Biochemist: How does a small helical protein grip a site made mostly of loops, where acidic side chains mingle with arginines, prolines and exposed backbone? That is the problem posed by our bacterial target, the capsular polysaccharide assembling protein CapF C-terminal domain-containing protein.

The target sequence is: MSEKFEIKSDERGNLVEVFKFPGTGQIFYLTTNPGFTRGNHYHNRKIEKFCVIEGSALIRLRNRKTNEIKEYSVSGDRPEIVEMTLNWTHNIKNVGENEMKLLVWINEVFNPEDPDTFAEEV

The starting minibinder, 91 residues long, is: GKRELRFIKPLLEAMEDYLPELLKDAEYLKKRKEFLKFLEEVAKGPGVTEEDKKEIRKRFNQLMKIFKKKAKGKKAIKQYEDNFEEIMANL

Co-folded model of the target and the binder:
């Protein structure tokens, strides 16, 4: 059996929902064009883990209560996981010259009745 | 203040991630581009006037009208509307 997924595209790049595991979470595959940013949001319930697998990115988080900033320069040459926890608005910017490729794990499958995603710039 | 204008594009992106069908709608894309350009113009000015706020609401509502035609989750619609109103309250 094979299953095909729709590629969802805009000026930022592409998004593919890759795996859905009810009770465990969901994995997205995203690409981001040079100079573009994804995110600038926070969650009240959802936790995310980012892993850049190709290209270079700057991940920024801001604690919404204290305004503390955390930054992570990440690259597909040395993959690492950065966790986005509650009370931190967060984004990721492609700071390289080529398409950046990102895997995102979220601790729950997308819920269309309660997306739990609130816009706030880092 | 004017800083909160920068929250609107992320809000639109959250709505678009929720409902990717918006990105296939030519009317939505045209109005989205016009709205973001308007926000850039306001950001270059000395501050956000009441006339600016009225126009921001008008343009967001035009996008939201298209969103509501395609969206199925009433709680999600309210969540994005409340997010917008929170942004507006801080302008």

Structural biologist: Every structure and binding outcome here is predicted, not measured. We compare each mutant with the template, meaning the best design so far.

Biochemist: Binder Glu13, in helix 1, lies against target Arg12 and forms a salt bridge with it, but also sits near the like-charged target Glu11. Would E13Q hurt binding?

Structural biologist: Yes, it's predicted to hurt badly. No reliable bound arrangement emerges. Glutamine keeps the size but drops the charge, so the attraction to Arg12 probably outweighs any repulsion from Glu11.

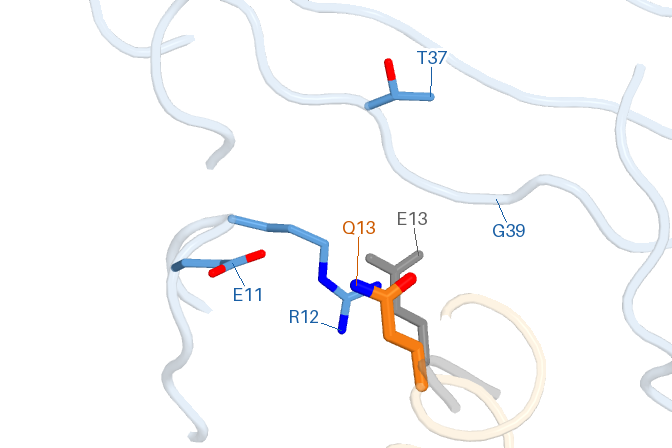
E13Q beside target Glu11, Arg12, Thr37 and Gly39, with the old side chain gray, the new one orange and target residues blue. Only one of the repeated predictions is pictured each time, with dashes for its possible hydrogen bonds; only those that persist from model to model count as bonds in the text.

Biochemist: Leu91, in the binder's terminal loop, makes no lasting contact with the target. Does L91Q gain or lose affinity?

Structural biologist: It loses a great deal of predicted affinity, and the binder's placement becomes uncertain. The interface contacts don't explain this.

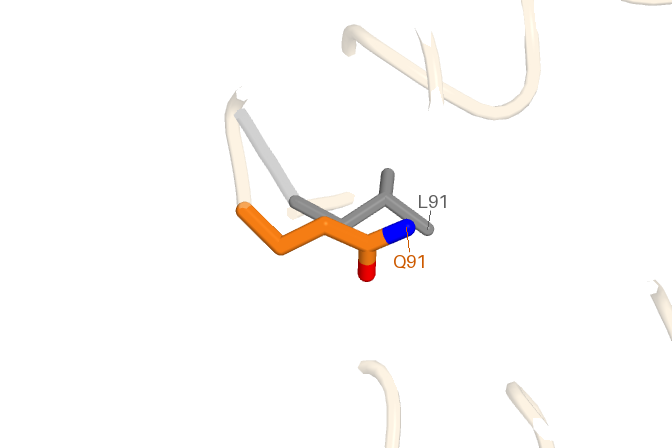
L91Q, with no target residue near enough to draw.

Biochemist: Binder Asn83, in helix 5, rests on target Phe118 and Ala119 and hydrogen-bonds to the Ala119 backbone. Where does N83V rank?

Structural biologist: Far below the template in predicted binding, with no convincing docked position. Valine's side chain cannot make that hydrogen bond, which may leave a target backbone group covered but unpaired.

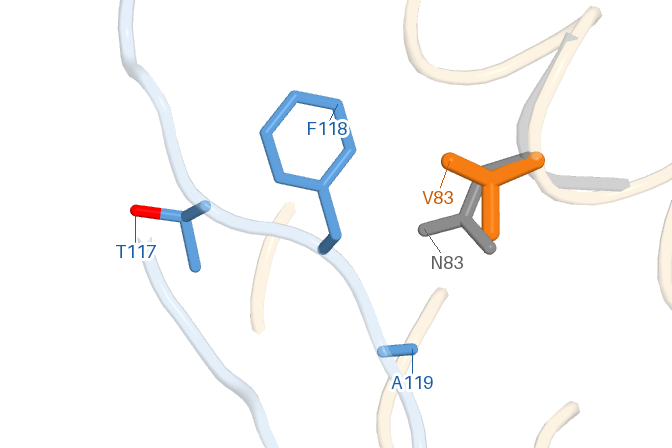
N83V laid onto the template's pose, near target Thr117, Phe118 and Ala119.

Biochemist: Back to binder Glu13, the partner of target Arg12. Is the effect of E13T positive, negative or null?

Structural biologist: Strongly negative for computed affinity, and the complex is poorly defined. Threonine and glutamine differ in shape but are both neutral, which points to the missing charge as the shared cause.

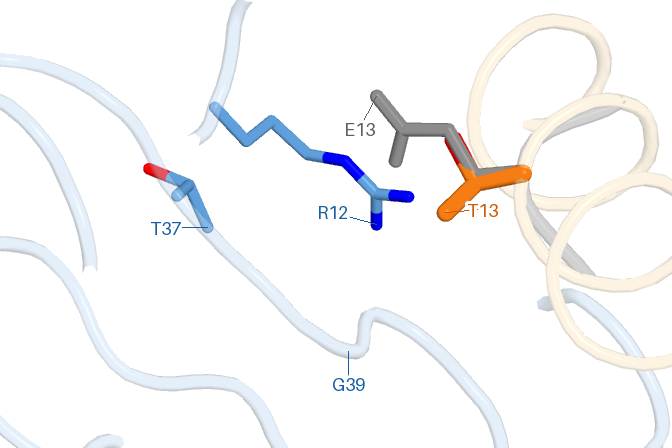
E13T superimposed on the template's pose, with target Arg12, Thr37 and Gly39.

Biochemist: N83Q lengthens the binder side chain that bonds to the backbone of target Ala119. Which binds more tightly, mutant or template?

Structural biologist: The template, by a wide predicted margin. The mutant has no dependable binding geometry. Its amide survives, but the extra methylene probably carries it out of position.

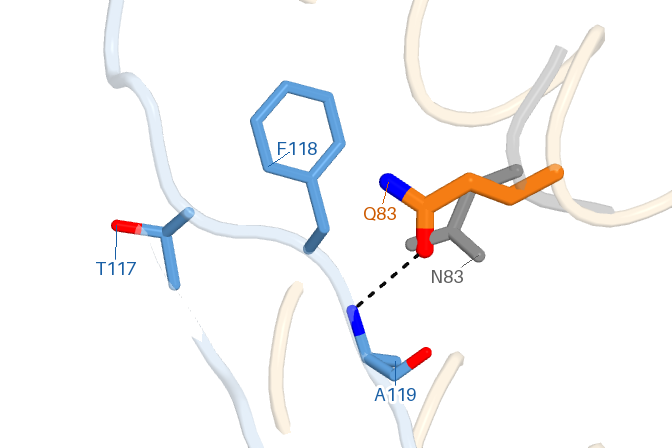
N83Q alongside target Thr117, Phe118 and Ala119.

Biochemist: Binder Leu23, in helix 2, leans against target Asp10. Would L23P weaken binding?

Structural biologist: Yes, a severe loss is expected, and the binder can't be placed with confidence. Proline lacks the backbone hydrogen that a helix uses for bonding, so it may distort helix 2 as well as remove the leucine contact.

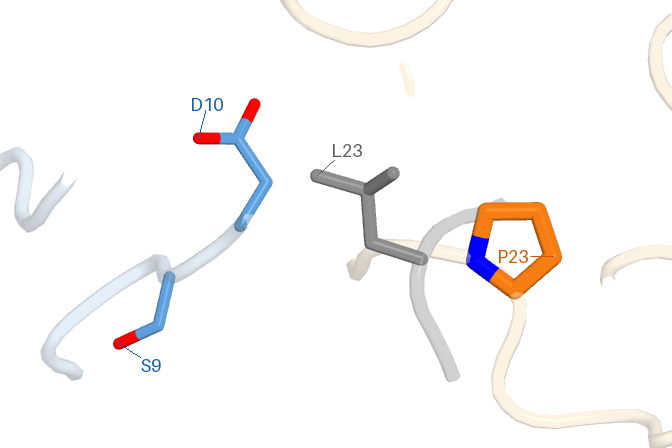
L23P overlaid on the template's pose, next to target Ser9 and Asp10.

Biochemist: Binder Ala76, in helix 5, touches target Pro115. Does A76E raise or lower affinity?

Structural biologist: It lowers modelled affinity sharply, leaving no trustworthy complex. Target Glu113, Asp114 and Asp116 flank that proline, so a larger, negative side chain likely meets both crowding and repulsion.

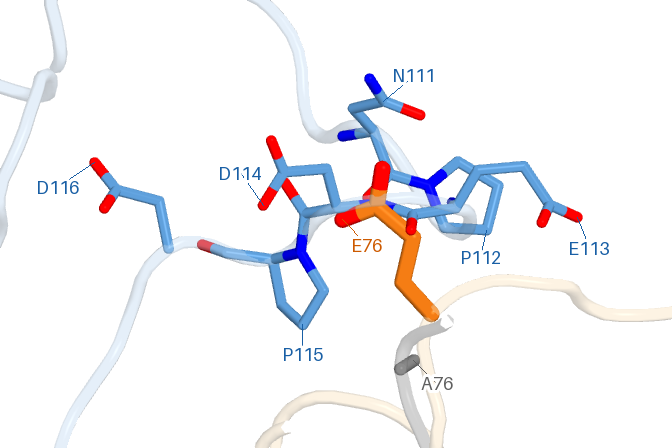
A76E laid onto the template's pose, with target Asn111, Pro112, Glu113, Asp114, Pro115 and Asp116.

Biochemist: Binder Gln79, also in helix 5, contacts target Pro115 and Phe118, and hydrogen-bonds to Asp114 and the backbone of Asp116 and Thr117. How does Q79H rank?

Structural biologist: Above the template in predicted binding. His79 nestles against target Pro115, Asp116, Thr117 and Phe118, retaining only the hydrogen bond to the Thr117 backbone. The flat ring's fit to this loop seems to repay the lost bonds. Q79H joins the template.

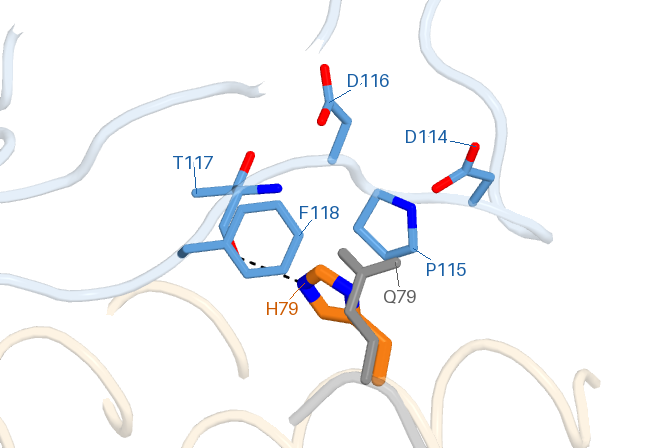
Q79H against target Asp114, Pro115, Asp116, Thr117 and Phe118.

Biochemist: Farther along that helix, binder Glu86 only grazes target Tyr42 and Arg64. Is E86N positive, negative or neutral?

Structural biologist: Heavily negative in the prediction, with the binding mode unresolved. Such faint contacts hardly explain it, though longer-range attraction to Arg64 or asparagine's poor helix propensity could matter.

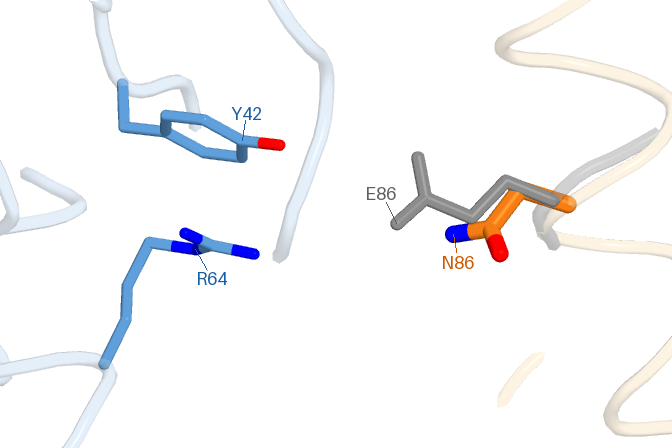
E86N near target Tyr42 and Arg64.

Biochemist: Binder Asn83 still touches target Phe118 and bonds to the Ala119 backbone. Which holds on better, N83I or the template?

Structural biologist: The template is expected to bind far better, and the mutant finds no clear seat. With valine, glutamine and isoleucine all losing, I infer that this position needs a polar group at asparagine's reach.

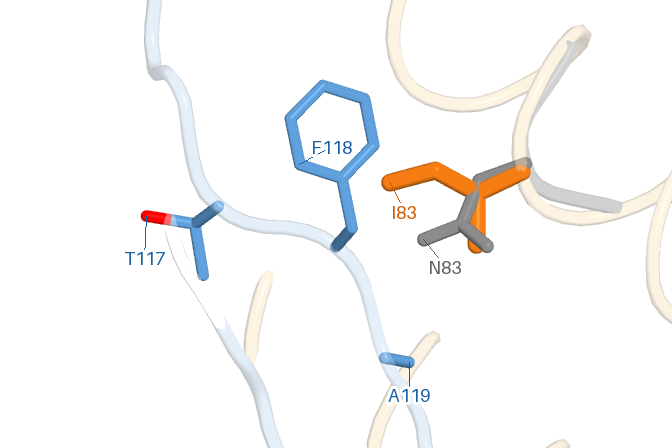
N83I superimposed on the template's pose, beside target Thr117, Phe118 and Ala119.

Biochemist: Gly73, in a binder loop, just brushes target Glu113. Would G73S hurt?

Structural biologist: No, it's actually predicted to help. Ser73 hydrogen-bonds to Glu113. A small hydroxyl suits a carboxylate, and probably turns a glancing encounter into a useful contact. G73S is carried forward with Q79H.

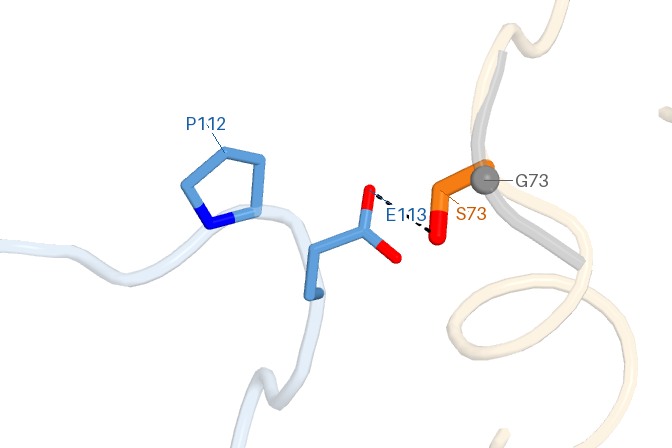
G73S beside target Pro112 and Glu113.

Biochemist: Binder Arg3, in helix 1, sits near another positive charge, target Arg62. Does R3I gain or lose affinity?

Structural biologist: Neither; predicted affinity is about the same. Ile3 has no persistent target contact. Elsewhere, binder His79 picks up packing against target Thr117, while binder Lys75 loses its contact with target Glu113. Removing the like charge apparently brings no net benefit, so the template keeps Arg3.

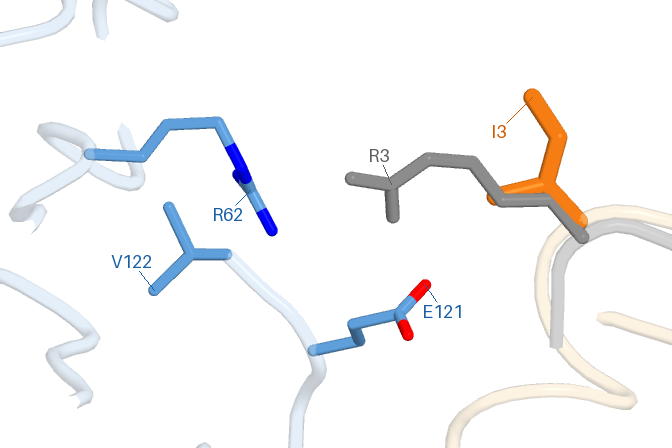
R3I with target Arg62, Glu121 and Val122.

Biochemist: Binder Asp17, in helix 1, forms a salt bridge with target Arg12 while lying near the acidic target Asp10. Where does D17L stand?

Structural biologist: Far below the template in computed binding, without a credible docked structure. Leucine cannot pair with a charge, which suggests that Arg12 needs both of the binder's carboxylates, Glu13 and Asp17.

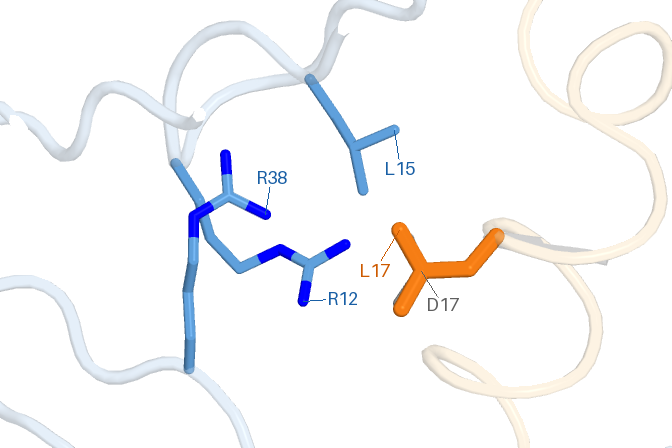
D17L overlaid on the template's pose, with target Arg12, Leu15 and Arg38.

Biochemist: Return to binder Arg3, near target Arg62. Is the effect of R3Q favorable, unfavorable or nil?

Structural biologist: Very unfavorable for predicted affinity. Gln3 makes no stable target contact, and binder Lys75 no longer touches target Glu113. The tolerated isoleucine mutant shares both features and also lacks the charge, so none of these explains the drop.

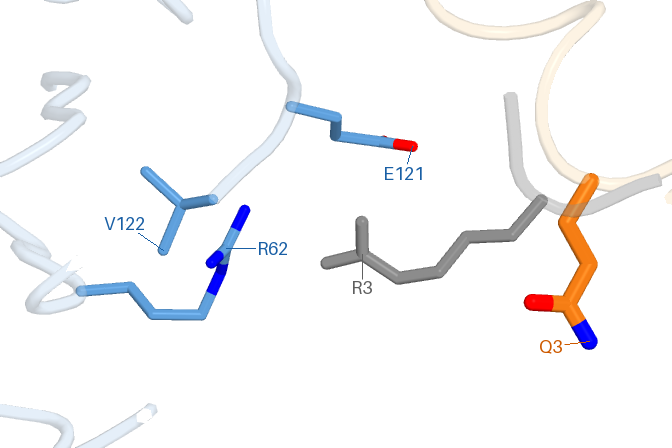
R3Q with target Arg62, Glu121 and Val122.

Biochemist: Binder Phe7, in helix 1, lies across target Glu120 and Glu121. Which binds more tightly, F7T or the template?

Structural biologist: The F7T mutant, as modelled. Thr7 fits against target Ala119 and Glu120 and hydrogen-bonds to the Glu121 backbone. Binder Arg3 now bonds to that backbone too and rests against target Arg62 and Glu121, although binder Lys75 loses contact with target Glu113. A small polar side chain plausibly suits this acidic stretch better than an aromatic ring and lets Arg3 settle in. F7T enters the template.

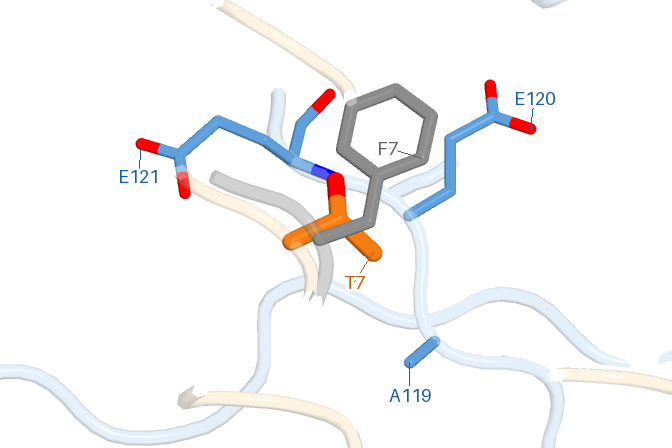
F7T against target Ala119, Glu120 and Glu121.

Biochemist: Binder Lys33, in helix 3, has no consistent contact with the target. Would K33Q harm binding?

Structural biologist: No, the prediction shows no real effect. Gln33 doesn't engage the target either, so swapping polar residues here probably matters little. The template is unchanged.

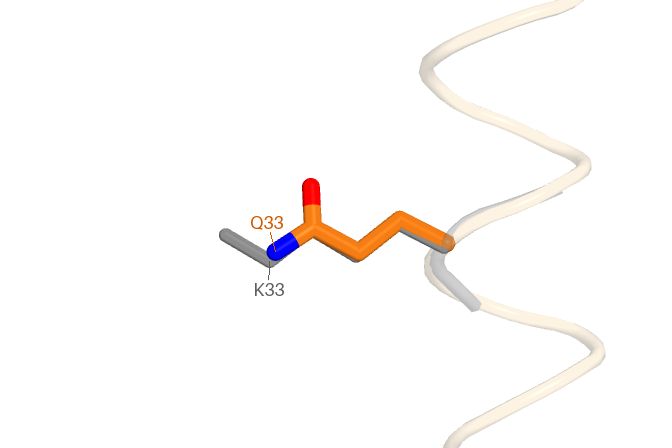
K33Q, with no target residue within drawing range.

Biochemist: Binder Thr7 touches target Ala119 and Glu120 and bonds to the Glu121 backbone. Does T7R gain or lose affinity?

Structural biologist: It is predicted to lose a lot. Arg7 contacts Glu120 and bonds to the Ala119 backbone, but the bond to Glu121 is gone. Binder Arg3 also loses its packing on target Arg62 and Glu121 and its backbone hydrogen bond. Like phenylalanine, arginine may be too bulky for that arrangement, even though its charge complements the nearby acids.

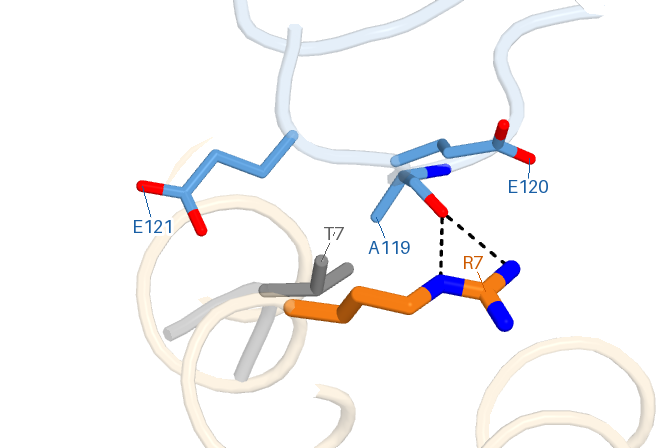
T7R against target Ala119, Glu120 and Glu121.

Biochemist: Which design comes out best overall?

Structural biologist: The one combining F7T, G73S and Q79H. Its predicted binding is far better than the starting design's, and its interface is modelled with confidence.

Its sequence is: GKRELRTIKPLLEAMEDYLPELLKDAEYLKKRKEFLKFLEEVAKGPGVTEEDKKEIRKRFNQLMKIFKKKAKSKKAIKHYEDNFEEIMANL

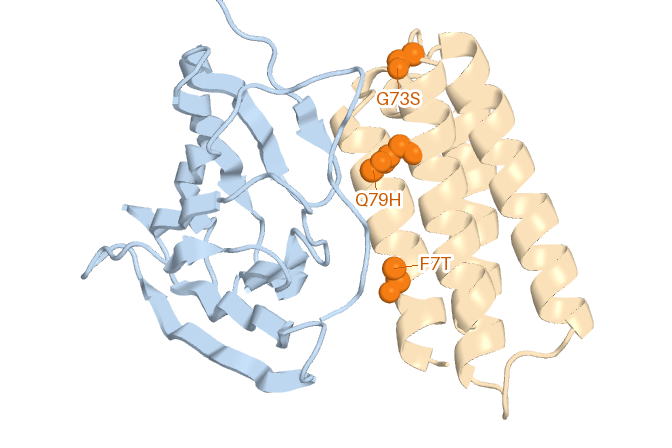
The whole final complex, with the target pale blue, the binder pale orange and the side chains that differ from the start as orange spheres.

Biochemist: So what does this target want from a binder?

Structural biologist: The predictions favor an interface carried mainly by binder helices 1 and 5. On helix 1, they favor acids at positions 13 and 17 to pair with target Arg12, and a small hydrogen-bonding threonine at 7 for the backbone of target Glu121. Binder Arg6 and Lys9 add salt bridges to target Glu121 and Glu11, respectively, and binder Tyr18 covers target Phe110, Pro112 and Pro115, though no mutant tests those three.

Along the target loop from Glu113 to Ala119, they favor a binder with serine at 73, a small alanine at 76, a histidine ring at 79 and asparagine's short amide at 83. Fitting the target's exposed backbone appears to count for more than simply opposing its negative charge.

They disfavor neutralizing the partners of target Arg12, and putting bulk at binder position 7, glutamate at 76, a longer or nonpolar side chain at 83, or proline at 23. They also favor keeping binder Glu86 and Leu91 and avoiding glutamine at 3, so a residue with little target contact should not be assumed free to change.